Designing a minibinder for a Halomonas opioid growth factor receptor-related protein

Target sequence, possibly a single domain of the protein: AFANDESLRMNHRHSLDVMLAFFGLMREEHHVQALPTLNMREHIWLKRGGHNHLRISRIIRSLHLCHQPALATAFQQAVIEIGTQQGVVSEQSVGYWRAVRLTAWHEARQ

Starting binder sequence: MPPLSKKEFEEFADELAKEMKKKGYDPEDFMTPPKAKALVELMALAKWTKKDVKKFADDLIKKAKKMGPQEAFDDAVIDYYLGILQ

Predicted starting complex, target first:
């Protein structure tokens, strides 16, 4: 095994960039923004609710657990802002996403 | 990680289509080319096997019984991605 922190961080950044494109988003450093092709027909996470909104919370949490807090924060901020401004995501879903943070993660490790 | 080869993409796509068609599902109802490309890229990072493709197809079809095919595909891809992060 030859895992090192930089190689793991590059893999996490690459897989996140793949998933951002899947969501109709893109990243430059620690800022996530909408692609011009973002649309509610293709990117159904923009809808009011759905099964994937809790999974988005899990992505944010997993990025924190992978020691990628800047990426986790960038993704979290983007789904809240873009989801409410270009989509119709519910207040409940925004609440799920806002609740994910390092402090909550530490408390859950009991 | 090196980019996914055209041959590796085709092998994955053929295997997934085979598994879905065995169960009476048309893969084109579930995914668009960009979404399929994203799944294949994730599987390349995880060094996929035919067992992984079969498991993904089984999980995808199970989800499709509870939700529409597009939602099922998105949900299955996110599940796979979460596995990579862990």
């Amino acid at each position: 095994a030859f895992a090192n922190d930089e190689s793991l961080r590059m893999n996490h950044r690459h897989s996140l960039d793949v998933m951002l494109a899947f969501f109709g988003l893109m990243r430059e450093e620690h800022h996530v923004q909408a692609l011009p092709t973002l649309n509610m027909r293709e990117h159904i996470w923009l809808k009011r609710g759905g099964h994937n909104h809790l999974r988005i919370s899990r992505i944010i949490r997993s990025l924190h657990l992978c020691h990628q807090p800047a990426l986790a924060t960038a993704f979290q901020q983007a789904v809240i802002e873009i989801g409410t401004q270009q989509g119709v995501v519910s207040e409940q879903s925004v609440g799920y996403w806002r609740a994910v943070r390092l402090t909550a993660w530490h408390e859950a490790r009991q | 990680m090196p980019p996914l080869s055209k041959k590796e993409f085709e092998e994955f796509a053929d295997e997934l289509a085979k598994e879905m068609k065995k169960k009476g599902y048309d893969p084109e109802d579930f995914m668009t080319p960009p979404k399929a490309k994203a799944l294949v890229e994730l599987m390349a990072l995880a060094k996929w096997t035919k067992k992984d493709v079969k498991k993904f197809a089984d999980d995808l079809i199970k989800k499709a019984k509870k939700m529409g095919p597009q939602e099922a595909f998105d949900d299955a891809v996110i599940d796979y991605y979460l596995g990579i992060l862990q």

All structures here, and all verdicts on whether a change helps, harms or preserves binding, come from computation rather than measurement.

1. What does F73V/L82K do to the starting binder? Its F73 rests against the target's F22, and its L82 against the target's R58 and I59. Predicted affinity falls sharply. V73 still reaches F22, but K82 gives up the leucine's packing and sits near the positive R58. Repulsion is a likely cause, though the smaller side chain at 73 may contribute.

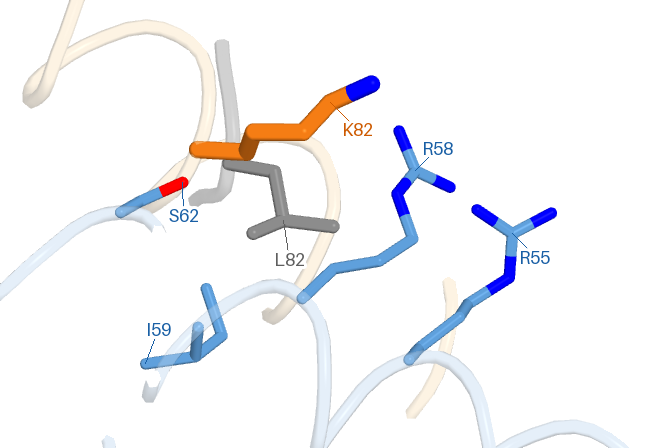
L82K is shown with the target's R55, R58, I59 and S62, with the old side chain gray, the new one orange and target residues blue. Throughout, dashed lines are the polar contacts of just the one model drawn; some don't hold up in repeat predictions, and the text doesn't count them.

2. How does V77Y fare? The binder's V77, in helix 4, lies against the target's M19 and F22. The change is predicted to be very damaging. Y77 touches only F22, and the binder's L42 loses the target's V18. A ring is probably too bulky for this spot and disturbs neighboring packing.

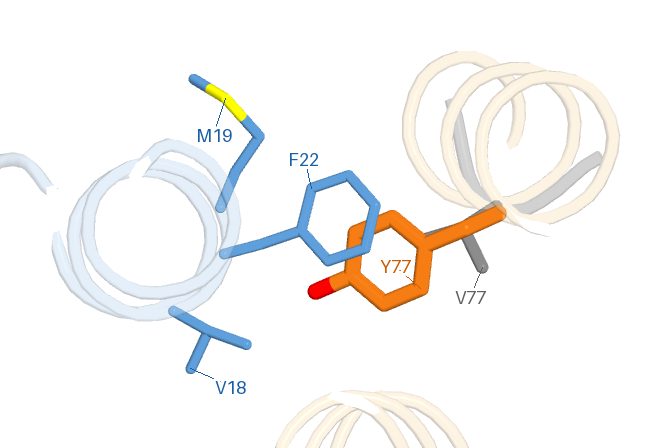
V77Y is shown with the target's V18, M19 and F22.

3. What happens with L42Y? In binder helix 2, L42 contacts the target's V18. Predicted binding is greatly reduced. Y42 still meets V18, but the binder's E41 no longer does, and its L85 loses the target's L63. The larger ring may shift how the binder sits.

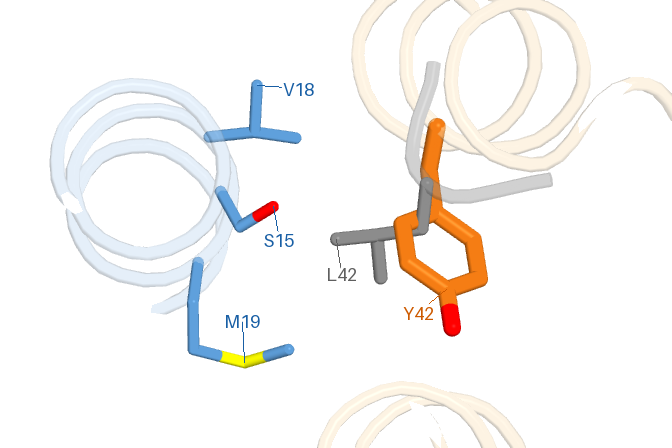
L42Y is shown with the target's S15, V18 and M19.

4. What is the effect of K35Y/D79Q? The binder's K35 leans on the target's F22 and E42 and hydrogen-bonds to the E42 backbone, while its D79 forms a salt bridge with the target's R55. The predicted effect is negative. Y35 keeps F22 and the backbone bond, but its packing against E42 goes, as does the bond from the binder's T32 to E42. Q79 only grazes R55. Each change removes a charge that complements the target, so either could be responsible.

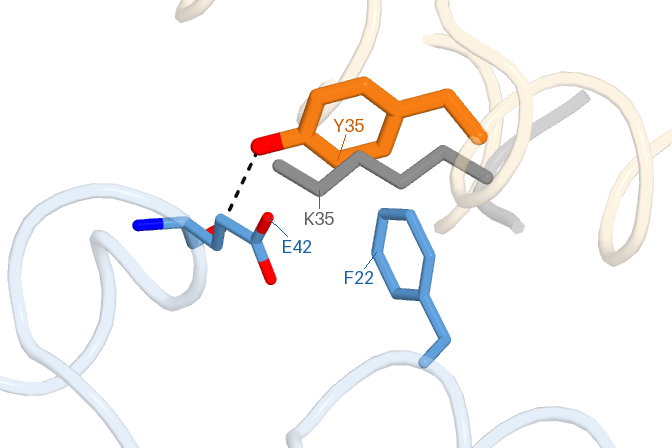
K35Y is shown with the target's F22 and E42.

5. How does Q70H/Y81Q affect binding? The binder's Q70 just brushes the target's R41 and I44, while its Y81 spans the target's S15, L16, M19 and I59. Predicted affinity drops steeply. The binder cannot be placed reliably, so its new contacts are unknown. Losing a ring that covers so much nonpolar surface is the likelier cause, although the changes are not tested separately.

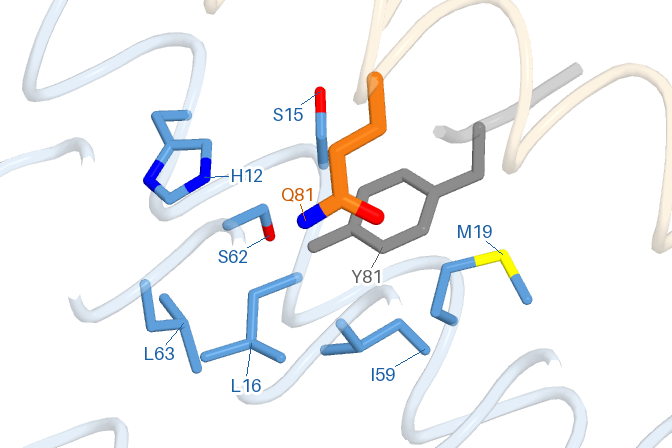
Y81Q is shown with target residues including S15, L16, M19 and I59.

6. What comes of D74E/I78K? The binder's D74 sits against the target's F22 and I44, and its I78 against the target's F23, R55 and I59. The pair is predicted to be highly damaging. No dependable model of the complex emerges. Lysine would bring a positive charge into a largely hydrophobic patch beside R55, and the longer E74 might also fit poorly.

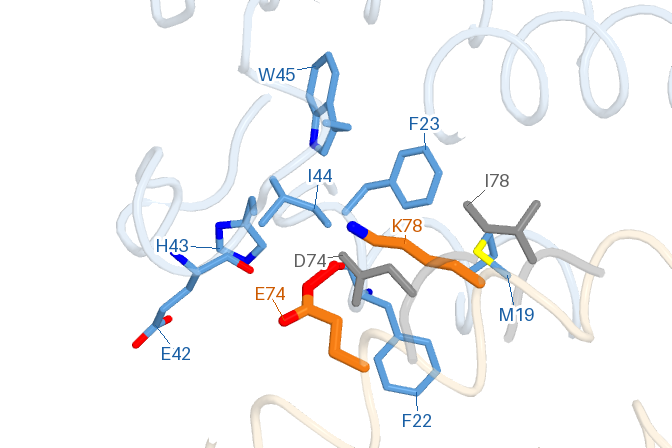
D74E/I78K is shown with target residues including F22, F23 and I44.

7. What about K35Y/Q70F? The binder's K35 engages the target's F22 and E42, and its Q70 skims the target's R41 and I44. Predicted binding is reduced. F70 settles against the target's E42 and I44, but Y35 again fails to pack against E42, and the binder's T32 again loses its bond there. The repetition suggests that lysine suits this acidic neighbor better, though K35Y is never tried alone.

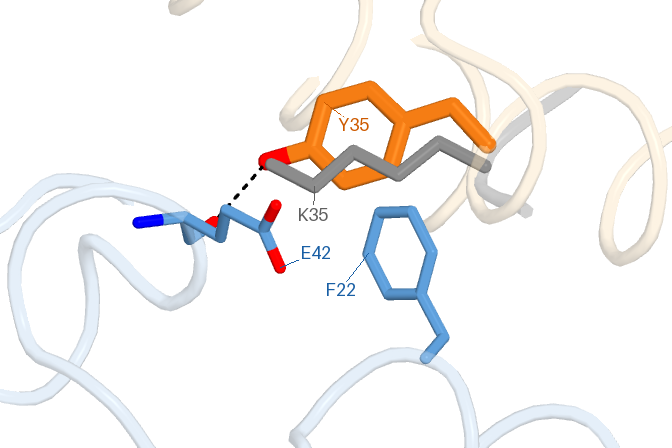
K35Y is shown with the target's F22 and E42.

8. How does the binder respond to V77H? Its valine touches the target's M19 and F22. The predicted effect is strongly negative. The binder's placement becomes too uncertain to read contacts from. With tyrosine and histidine both faring badly, this site appears to need a compact, nonpolar side chain.

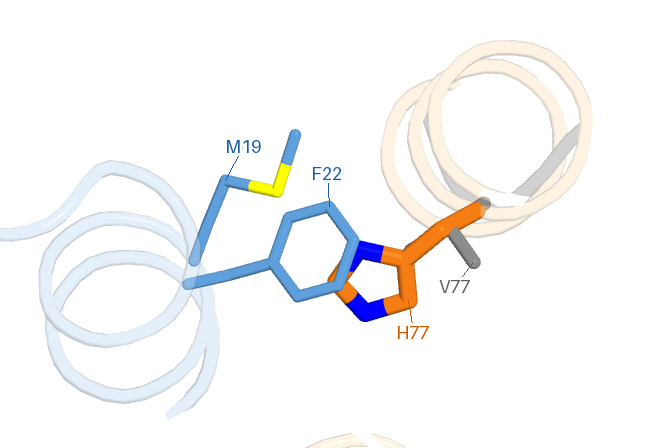
V77H is shown with the target's M19 and F22.

9. Where does A38L/Y81I lead? The binder's A38 touches the target's F22, and its Y81 covers the target's S15, L16, M19 and I59. Predicted affinity falls. L38 extends to the target's V18 and A21 as well as F22, but I81 retains only M19, and the binder's V77 loses that residue. Hydrophobicity at 81 seems insufficient without the tyrosine's reach, although L38 could share the blame.

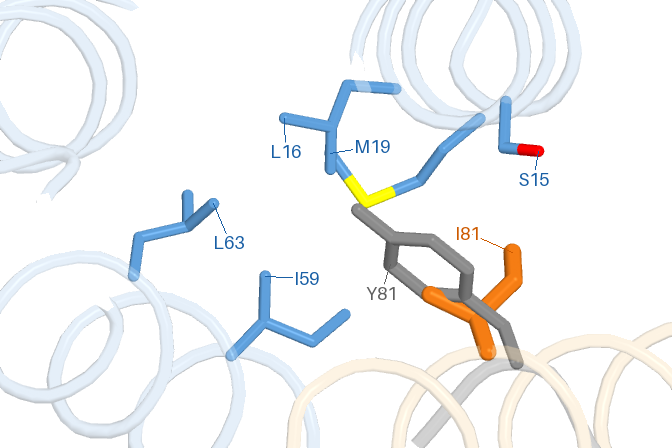
Y81I is shown with the target's S15, L16, M19, I59 and L63.

10. What does L45A/I78T do? The binder's L45 lies along the target's H14 and S15, and its I78 meets the target's F23, R55 and I59. These changes are predicted to be damaging. A45 has no lasting contact with the target, and T78 keeps R55 and I59 but misses F23. Both side chains shrink, probably leaving less nonpolar surface buried.

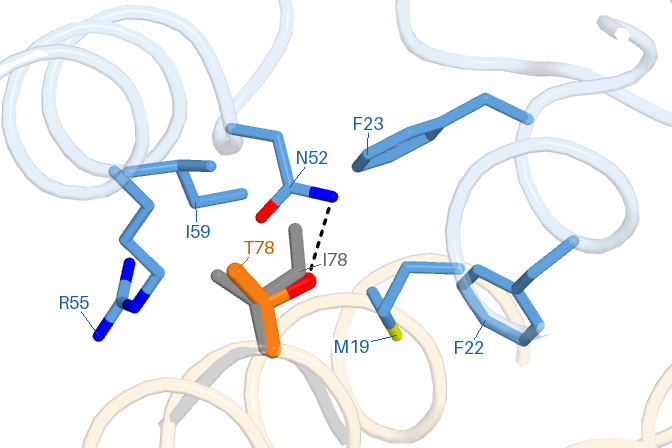
I78T is shown with target residues including F23, R55 and I59.

11. Does K66E matter? K66, in binder helix 3, makes no persistent contact with the target. Predicted affinity rises, and this variant replaces the starting design as the current lead. E66 makes no such contact either, so the interface offers no direct explanation. Reversing a charge in this lysine-rich stretch might ease repulsion within the binder.

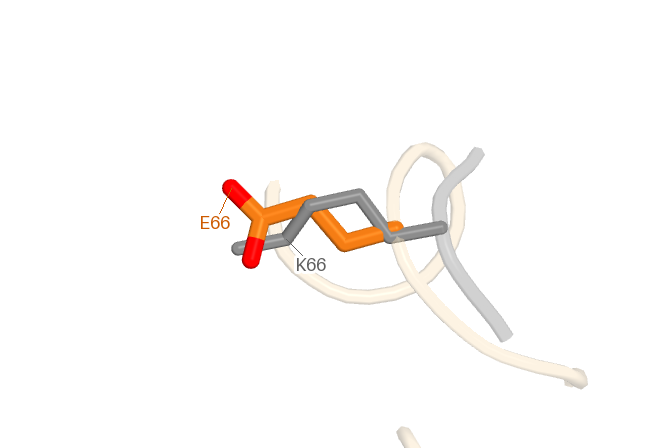
K66E is shown with no target residue close enough to draw.

12. How does Q70L/I84D compare with the current lead? The binder's Q70 lightly touches the target's R41 and I44, and its I84 is similarly marginal at the target's H12 and S15. Predicted binding is much reduced. L70 remains at the fringe, and D84 loses its slight contact. These small differences hardly explain the drop, though aspartate, a poor helix former, might unsettle the end of helix 4.

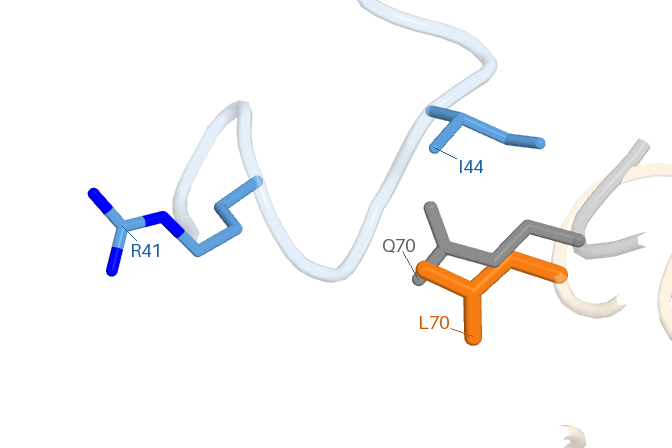
Q70L is shown with the target's R41 and I44.

13. What follows from E41R/E71Q? The binder's E41 contacts the target's V18, while its E71 rests against the target's I44 and H51 and hydrogen-bonds to the H51 backbone. The pair is predicted to be advantageous and joins K66E in the current lead. The binder's R41 keeps V18, and Q71 keeps only I44. The binder's M1 and P2 now reach the target's V18 and H14, respectively, and its Q70 bonds to the backbone of the target's R41. These gains may outweigh the lost H51 contacts, but neither change can be credited alone.

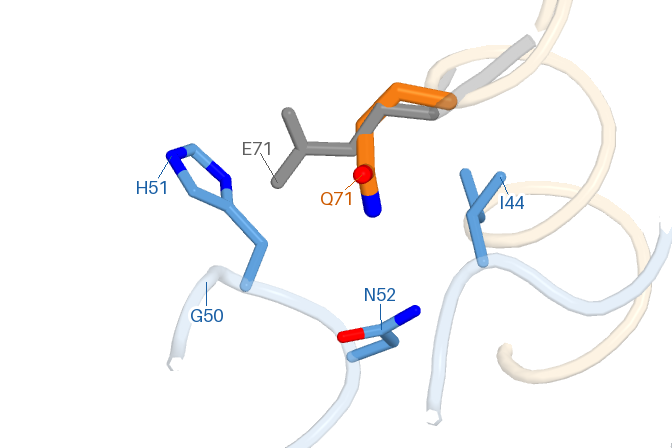
E71Q is shown with the target's I44, G50, H51 and N52.

14. What is the result of V53S/Q71E? V53, in binder helix 3, has no regular target partner, and the binder's Q71 touches the target's I44. The predicted effect is negative. E71 regains the H51 backbone bond but leaves I44, and the recently gained contacts of the binder's M1, P2 and Q70 disappear. This is consistent with a preference for glutamine at 71, but S53, still out of contact, could instead weaken the binder's fold.

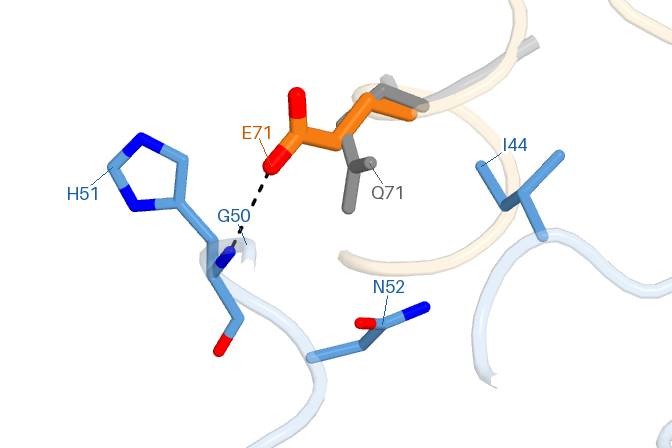
Q71E is shown with the target's I44, G50, H51 and N52.

15. How does K18E/K63E perform? K18, in binder helix 1, does not engage the target, whereas the binder's K63 lies near the target's similarly charged R55. Predicted affinity falls a long way. Neither glutamate finds a steady target partner, and the binder's L85 loses the target's C66. Removing an apparent repulsion is not enough here, and the contacts leave the large loss unexplained.

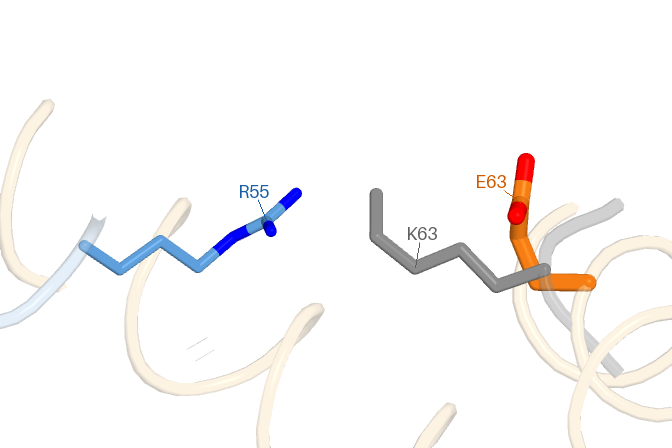
K63E is shown with the target's R55.

16. What does K65E do? K65, in binder helix 3, has no stable target contact. The change is predicted to be severely damaging. E65 has none either. The binder's Q71 and D75 gain contact with the target's H51, but its D79 loses a salt bridge that the current lead makes to the target's R58. The effect is presumably indirect, and opposite to that of the same swap at neighboring position 66.

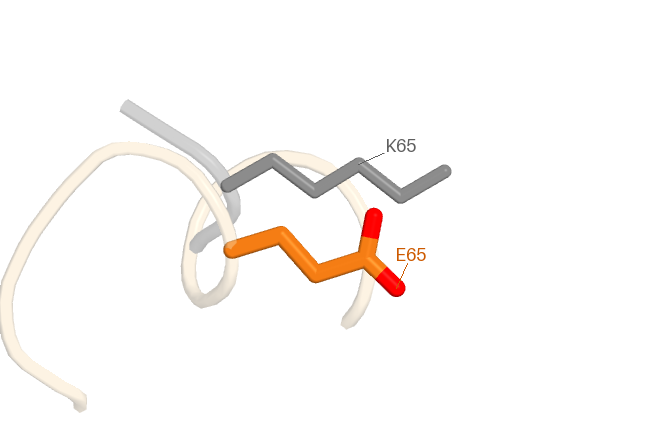
K65E is shown with no target residue close enough to draw.

17. What happens with V53S/K65E? Neither binder residue contacts the target consistently. Predicted binding is reduced, though less than with K65E alone. The new side chains also stay clear of the target, while the binder's M1 and P2 lose the target's V18 and H14, as in the other variant containing V53S. The contacts do not explain why the penalty is milder.

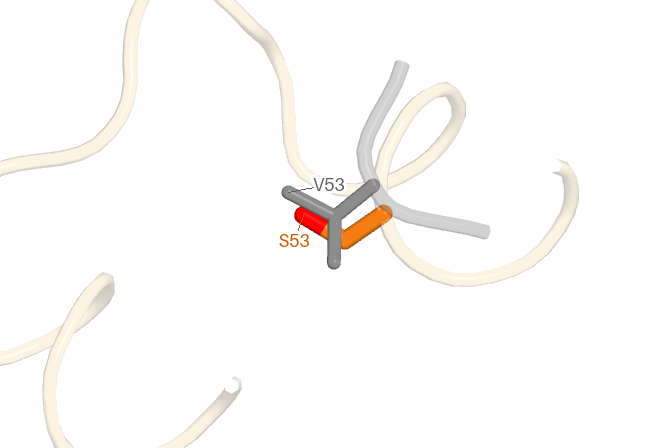
V53S is shown with no target residue close enough to draw.

18. What difference does D14E make? D14, in binder helix 1, forms no lasting target contact. The change is predicted to be tolerated, with no clear gain, so the current lead stands. E14 keeps the charge and likewise stays off the target. The binder's P2 loses the target's H14, suggesting that this contact matters little.

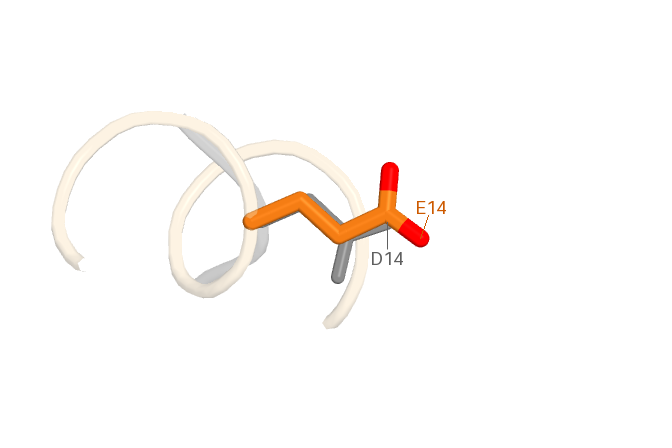
D14E is shown with no target residue close enough to draw.

The best design overall is E41R/K66E/E71Q, with a confidently modelled interface and better predicted binding than the start.

Final binder sequence: MPPLSKKEFEEFADELAKEMKKKGYDPEDFMTPPKAKALVRLMALAKWTKKDVKKFADDLIKKAKEMGPQQAFDDAVIDYYLGILQ

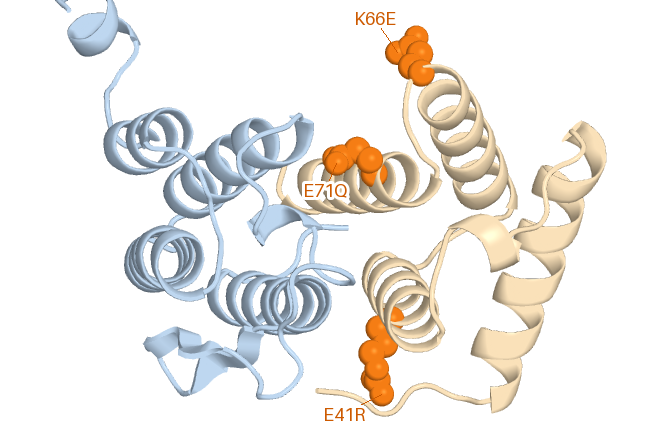
The final complex is shown with the target pale blue, the binder pale orange and side chains that differ from the start as orange spheres.

What does this target want from a binder? The predictions favor a closely fitted hydrophobic face on binder helix 4: compact V77 against the target's M19 and F22, I78 reaching F23 and I59, broad aromatic Y81 across S15, L16, M19 and I59, and uncharged L82 beside R58. Binder F73, D74 and L85 extend this face, while L42 and L45 in helix 2 supply aliphatic packing around the target's S15.

Around the edges, the predictions favor keeping binder K35 by the target's E42, and acidic D75 and D79 by its R55, with D79 also reaching R58. They also favor binder R41 and Q71 as a pair, and E66. Much of the evidence comes from paired changes, so individual preferences remain inferences.

The predictions argue against rings at binder positions 42 and 77, smaller side chains at 78 and 81, and lysines near the target's arginines. Positions outside the interface also need care, since swapping lysine for glutamate improves predicted binding at 66 but greatly reduces it at 65.